# Mutating a helical minibinder against YisN

The starting design is a 94-residue helical minibinder against YisN, an uncharacterized protein from Bacillus subtilis. All structures and outcomes here are model predictions, so experiments might show something different.

Target sequence: MKKKETAWMKRKQLLYTEERKWEYGTILIEDGICLIENGEGDILLADSLQHSPIWIHHKGKWEQAGFQDKLVLACGAENISLSGGERIRYEKSVKRPLMALLDSLDDETFLAFLQHLHSFGLSVFDCVFSYNKGVFSNTSAGQGVSFYHFSNDTAQCAMQHHYNYSSEGTGDRFEWTASNGKRSIMYTAVQRGRK

Starting design: SSAGKTPAELIREEDFVLDVLLRAVKRMKSVDNMIDQVEFLIEKYKYNAPLRKFLEYLLQKLLEYEDDPEIKQVIIELLEKRVEIVEKKVEALN

This is the structural model for those sequences.
């Protein structure tokens, strides 16, 4: 427990050294409830950003803001009453399936994972797709492949995570294929003692 | 202790949270996002046992049927039924 919390703090610190990535959104007001529509048209609860710094596009510039009330943002010396249509941005988070994968890696493998992405010009925040159908399979029969796709303006990489929850497992295999034709394979023991 | 909240406060809290979630889910597009938002609510309201248990049930369904094209409608129907139950509890407080 305490050991895991310390490792989590170290990993969070390492993720903070990644280049900042922005998610952009638009405020929606529905029956007095504040929602956020992201760039893909999906909906977030505004409450999920309540403890995160956000920026609002106000008077032609991005200014840091914070929720003072469910429909009010504090922005400098001003309070902005939200009416819908306001543009905001906030820091991207790591996609949930990828974060779950990262949490399952030992510290050495976690660092190697980040280094592989960086070698392709990518970061964990560039993950745009994941398919992880076998995550909840029975462990005695649970083997398969999870797929992750990373993309930014300059690079793309497909990553396949070959897992085997059988007791005979020697570790997992990560296969990387970048858009420039580069390929890499990484092997590791995955921490499964949490079950 | 339920974070120092009375039973009546917990019931009203559940009513509000479920109403917000239902309205949001109706507009959500991806199951991954639904999972993320439900997981957030479970952690935020973990001290509210009836709400937490219902949200955990929703999460179980989302994770089990992630690829089912009808999962969103199932979640909406489950939410609508739970909202009705909780609204009756709120009426009983008055």
């Amino acid at each position: 427990m305490k050991k895991k919390e310390t490792a989590w703090m170290k990993r969070k610190q390492l993720l903070y050294t990644e280049e900042r990535k922005w998610e952009y959104g638009t405020i929606l007001i529905e029956d007095g409830i504040c929602l956020i529509e992201n760039g893909e048209g999906d909906i977030l609860l505004a409450d999920s950003l309540q403890h995160s710094p956000i920026w609002i596009h106000h008077k032609g510039k991005w200014e840091q803001a914070g929720f003072q009330d469910k429909l009010v943002l504090a922005c400098g010396a001003e309070n902005i009453s939200l009416s819908g249509g306001e543009r905001i941005r906030y820091e991207k988070s790591v996609k949930r399936p990828l974060m779950a994968l990262l949490d399952s890696l030992d510290d050495e493998t976690f660092l190697a994972f980040l280094q592989h992405l960086h070698s392709f010009g990518l970061s964990v925040f560039d993950c745009v797709f994941s398919y992880n159908k076998g995550v909840f399979s029975n462990t005695s029969a649970g083997q398969g492949v999870s797929f992750y796709h990373f993309s930014n303006d300059t690079a793309q990489c497909a990553m396949q995570h070959h897992y085997n929850y059988s007791s005979e497992g020697t570790g997992d295999r990560f296969e990387w294929t970048a858009s420039n034709g580069k390929r890499s394979i990484m092997y590791t023991a995955v921490q499964r003692g949490r079950k | 202790s339920s974070a120092g909240k009375t039973p009546a406060e917990l019931i009203r809290e559940e009513d509000f949270v479920l109403d917000v979630l239902l309205r949001a889910v109706k507009r959500m597009k991806s199951v991954d996002n639904m999972i993320d938002q439900v997981e957030f609510l479970i952690e935020k309201y973990k001290y509210n046992a009836p709400l937490r248990k219902f949200l955990e049930y929703l999460l179980q369904k989302l994770l089990e049927y992630e690829d089912d094209p009808e999962i969103k409608q199932v979640i909406i129907e489950l939410l609508e039924k739970r909202v009705e139950i909780v609204e009756k509890k709120v009426e009983a407080l008055n």

The binder sits on the target through helix 1, helix 2 and the loop between them. In helix 1, F16 and V20 rest against target K70 and I33, while R23 and R27 form salt bridges with target D31 and E30. Binder K29, S30, N33 and Q37 hydrogen-bond along the target strand from D42 to L45. Elsewhere on helix 2, I35 and D36 meet target R96, and F40, L41 and K44 cover target L45, D47 and S48.

Each mutant is built from and compared with the reference, the best design so far.

## R23M/D67Y

R23M/D67Y is expected to enhance affinity and becomes the reference. In helix 1, methionine gives up the salt bridge to target D31 but lies against E30, D31, I33 and L35. In a binder loop, tyrosine settles against target Y131 and K133, which aspartate only grazed. Both plausibly bury more nonpolar surface, though neither can be credited alone.

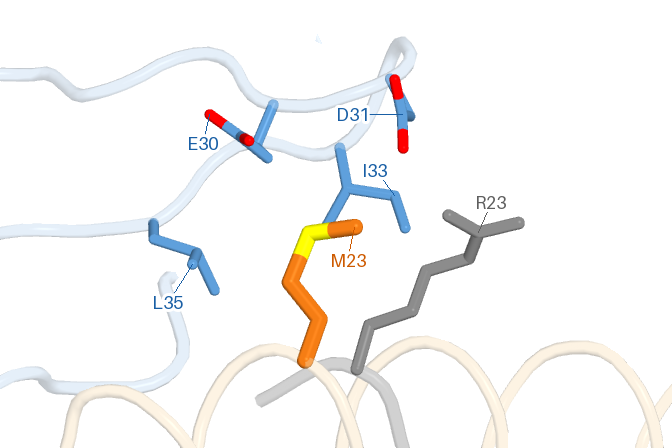
R23M, with the old side chain in gray, the new one in orange and target E30, D31, I33 and L35 in blue. Each close-up shows one of several predicted models, with close polar atoms joined by dashes; only those that persist from model to model count as bonds in the text.

## K29L/N33K/F40H

K29L/N33K/F40H is predicted to be severely damaging, and the binder can no longer be placed reliably. In the reference, K29 and N33 hydrogen-bond to target D42, N33 also bonds to the I43 backbone, and F40 lies over target D47 and S48. Lysine probably cannot reproduce asparagine's short-range bonds, but any of the three mutations may contribute.

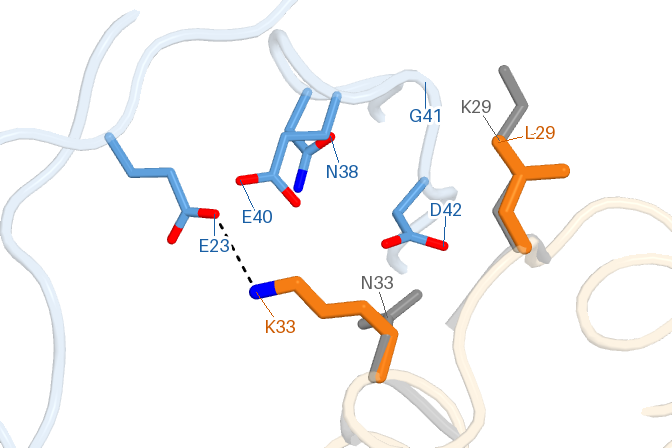
N33K and K29L near target E23, N38, E40, G41 and D42, with the old binder overlaid on the new pose.

## N33D/Y67D

With N33D/Y67D the modelled interaction gets much weaker, leaving no trustworthy pose. Aspartate lacks the amide donor of binder N33 and would put a negative charge beside target D42. The loop also loses the ring that lay against target Y131 and K133, so the cause may be shared.

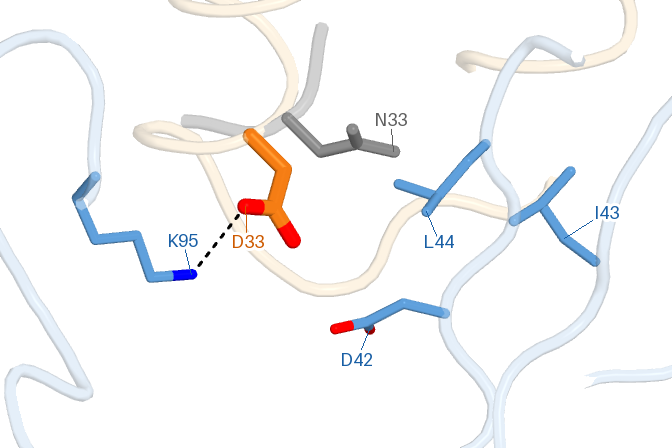
N33D with target D42, I43, L44 and K95.

## Q37I/F40Y

Q37I/F40Y slightly underperforms in silico. In helix 2, isoleucine cannot make glutamine's hydrogen bond to the target L45 backbone and only brushes the strand. Tyrosine contacts target L45 and S48 and hydrogen-bonds to D47, which may offset part of that loss.

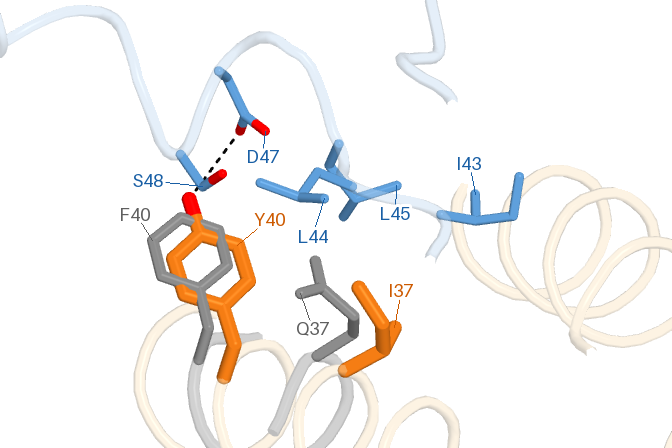
F40Y and Q37I with target I43, L44, L45, D47 and S48.

## R52K/E64K/R82K

R52K/E64K/R82K is predicted to be tolerated, and the reference stays. These positions in helices 3 and 4 have no lasting contact with the target before or after, which may explain why even a charge reversal passes.

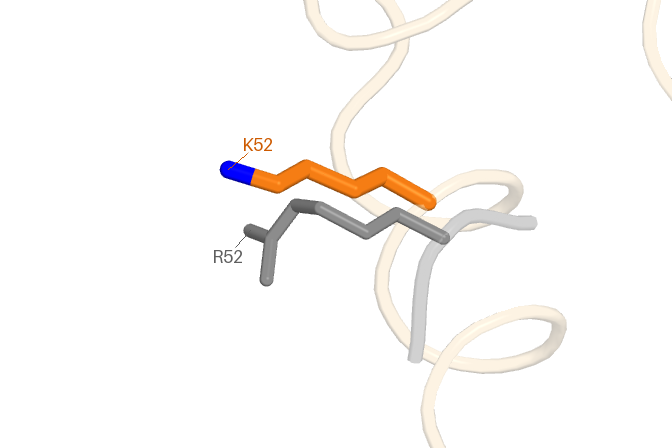
R52K, with no target residue close enough to draw.

## Y67M

Y67M leaves predicted affinity about the same and is not kept. Methionine only skims target K133 and G134, while binder E66 gains a salt bridge to K133. Either that bridge compensates or the tyrosine's contacts with target Y131 and K133 are dispensable.

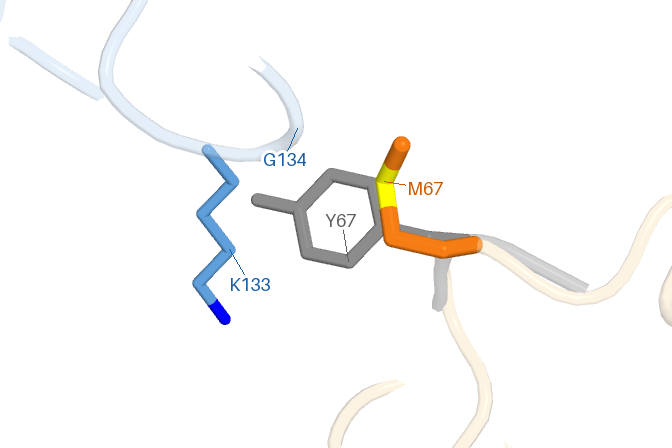
Y67M near target K133 and G134, with the old binder overlaid on the new pose.

## M23R/F40N/L63I

M23R/F40N/L63I is predicted to weaken binding. Arginine bridges to target E30 and D31 but lacks methionine's contact with L35. Asparagine trades the phenyl ring for hydrogen bonds to target S48 and Q50, and position 63 in helix 3 loses a faint contact with target F136. Meanwhile, binder N33 loses its bond to the target I43 backbone. The new polar contacts apparently do not repay a looser hold on the strand.

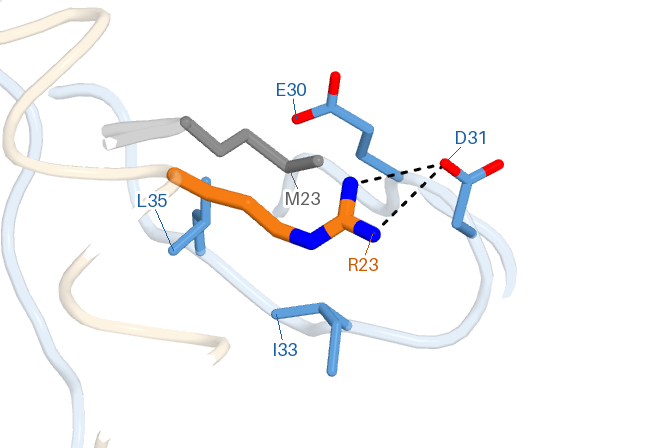
M23R with target E30, D31, I33 and L35.

## A8P/K26P/R82K

A8P/K26P/R82K outperforms the reference in silico and is carried forward. None of these positions, in helices 1 and 4, steadily touches the target, and binder D36 and E39 lose salt bridges to target R96. The contacts do not explain the gain.

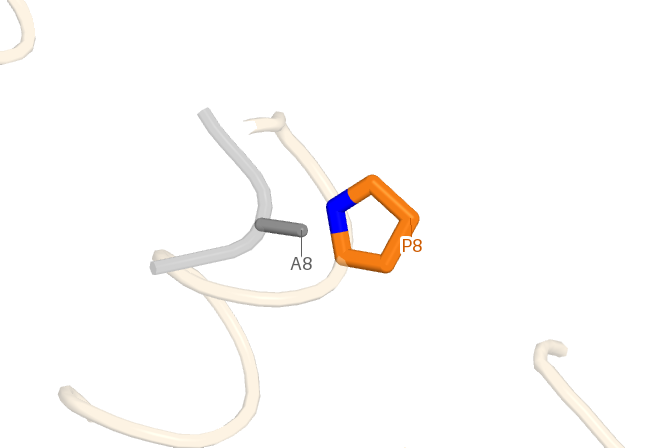
A8P, with no target residue within drawing range.

## Q37V/K44N

Q37V/K44N is expected to reduce affinity sharply, and no dependable pose emerges. Binder Q37 hydrogen-bonds to target S48 and the L45 backbone, while K44 pairs with target D47. Valine has no polar group and asparagine is short and neutral, so helix 2 probably loses two anchors together.

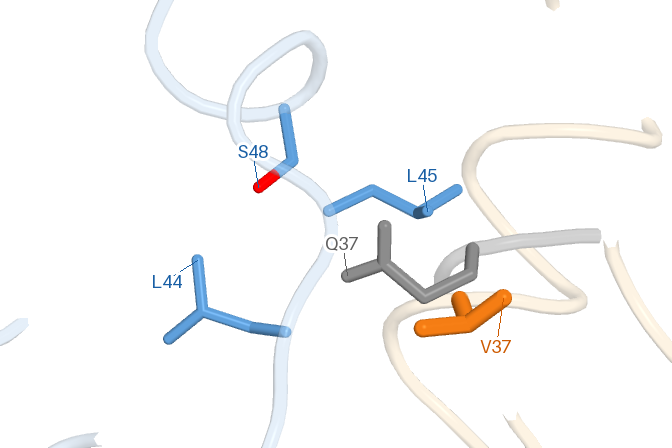
Q37V with target L44, L45 and S48.

## R27M/I35D

Modelled binding is far weaker for R27M/I35D, whose placement is uncertain. Methionine removes the charge that paired binder R27 with target E30. Aspartate might seem a good partner for target R96, but I35 rests against that residue, and its nonpolar surface may be what counts. The two effects cannot be separated.

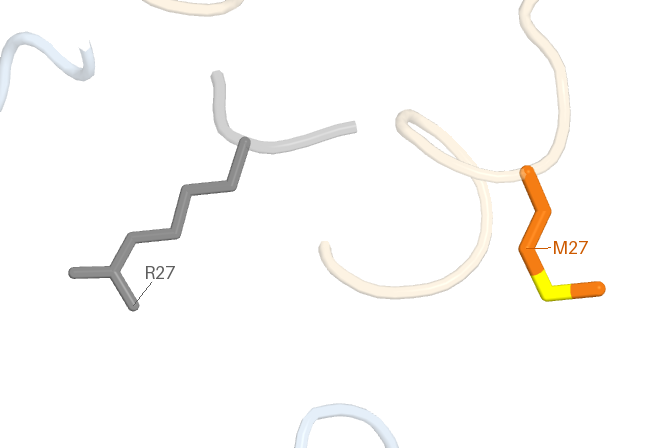
R27M, with the old binder overlaid on the new pose and no target residue close enough to draw.

## F40L

F40L is predicted to be neutral and is not adopted. Leucine covers target D47 and S48 as phenylalanine does, suggesting that nonpolar bulk suffices here without an aromatic ring.

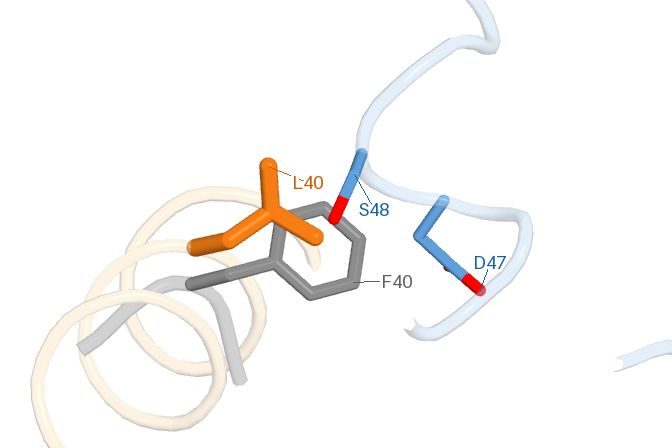
F40L with target D47 and S48.

## A24L

A24L is predicted to strengthen binding and becomes the reference. Alanine in helix 1 scarcely reaches target L45, whereas leucine nestles against both I43 and L45, and binder F40 also gains contact with L45. Binder K29 and N33 each lose a hydrogen bond to target D42, so filling this hydrophobic gap seems worth that cost.

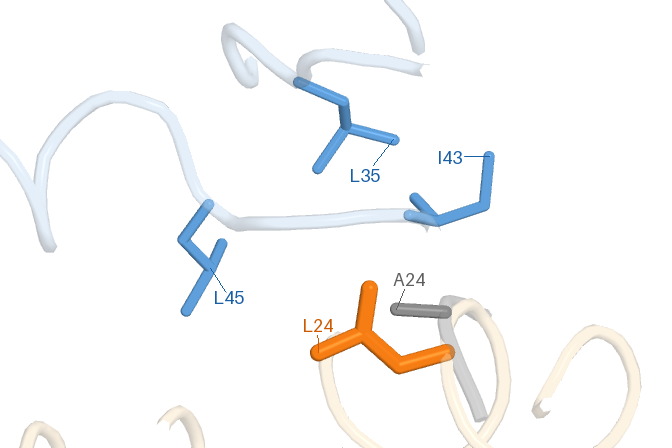
A24L with target L35, I43 and L45.

## D19K/Y57E/I85E

D19K/Y57E/I85E makes little difference in silico, so the reference holds. Lysine in helix 1 forms a salt bridge with target D31 where aspartate had no stable contact, and positions 57 and 85 stay off the interface. The bridge may add little because water competes for both charges.

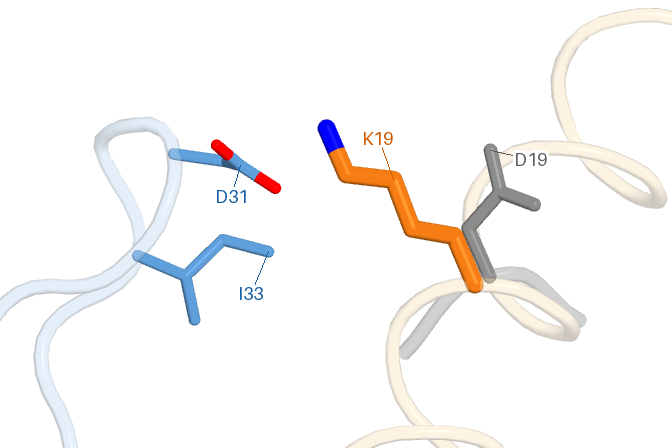
D19K with target D31 and I33.

## Q37I/E66P

Q37I/E66P is predicted to be highly damaging, and the pose shifts. Isoleucine forfeits the hydrogen bonds to target L45 and S48. Proline in the loop exchanges a salt bridge with target R96 for contact with F129 and Y131. Q37I cost little alongside F40Y, so the larger loss may reflect E66P, the absence of that tyrosine or the changed reference.

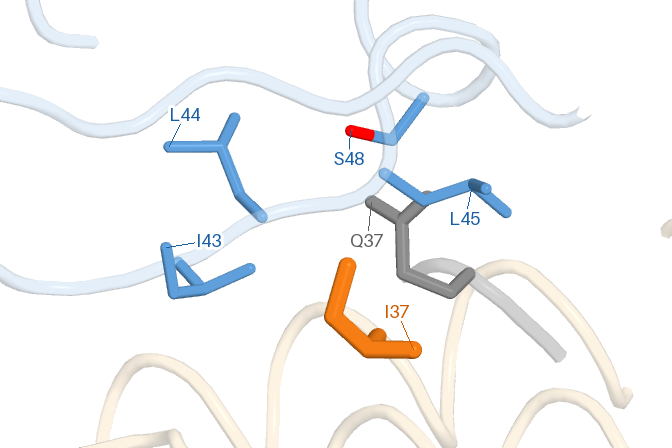
Q37I with target I43, L44, L45 and S48.

## Y67D/L78M/E84A

The modelled interaction gets weaker with Y67D/L78M/E84A. Aspartate touches target K133 but loses tyrosine's contact with Y131 and its hydrogen bond to the N132 backbone. The two helix 4 positions stay off the interface, making Y67D the likeliest cause, though it is not tested alone.

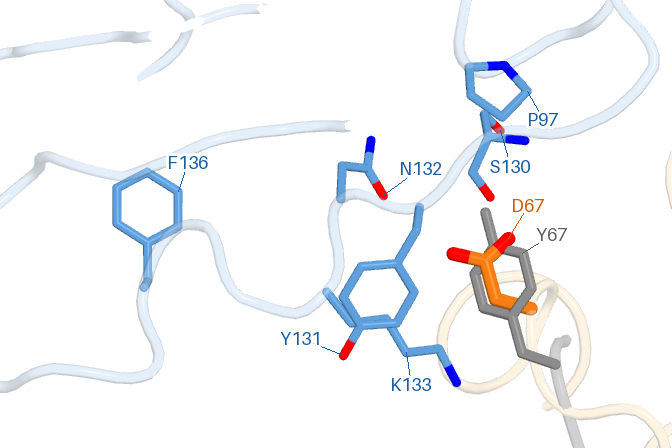
Y67D with target P97, S130, Y131, N132, K133 and F136.

## V20E/Q37Y/L41I

V20E/Q37Y/L41I underperforms badly in silico, with no reliable docking. All three original binder residues converge on target L45. A charge beside that leucine, a bulky ring in place of glutamine and altered branching at position 41 could each disturb the fit.

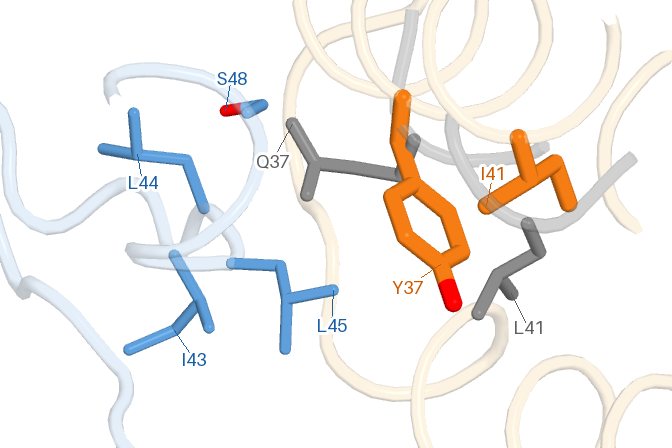
Q37Y and L41I with target I43, L44, L45 and S48.

## The final design and what YisN wants

The best design is the A24L mutant, which carries A8P/R23M/A24L/K26P/D67Y/R82K relative to the start. It far outperforms the start in silico, and its interface is predicted with confidence.

Final design: SSAGKTPPELIREEDFVLDVLLMLVPRMKSVDNMIDQVEFLIEKYKYNAPLRKFLEYLLQKLLEYEYDPEIKQVIIELLEKKVEIVEKKVEALN

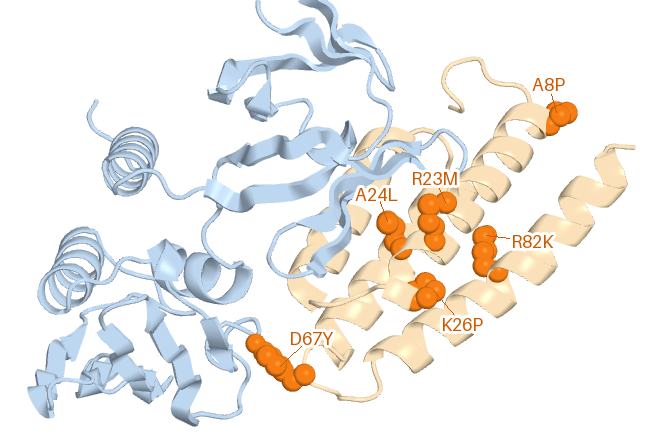
The final complex, with the target in pale blue, the binder in pale orange and the side chains that differ from the start as orange spheres.

The predictions favor a binder that covers the target's hydrophobic strand residues I33, I43 and L45 with nonpolar side chains, here F16, V20, M23, L24, F40 and L41. Leucine at 24 has the clearest support, and leucine serves about as well as phenylalanine at 40. At 67, tyrosine or methionine appears preferable to aspartate.

They also favor hydrogen bonds along the target strand from binder S30 and the neutral amides N33 and Q37. Around these, binder R27 and K44 pair with target E30 and D47, and binder D32 and E66 pair with target R96, although extra salt bridges bring no evident gain.

The models argue against replacing N33 or Q37, and against putting acids at the nonpolar contact positions 20 and 35. Every such mutant fares worse, but each carries other mutations, so these cautions remain inferences.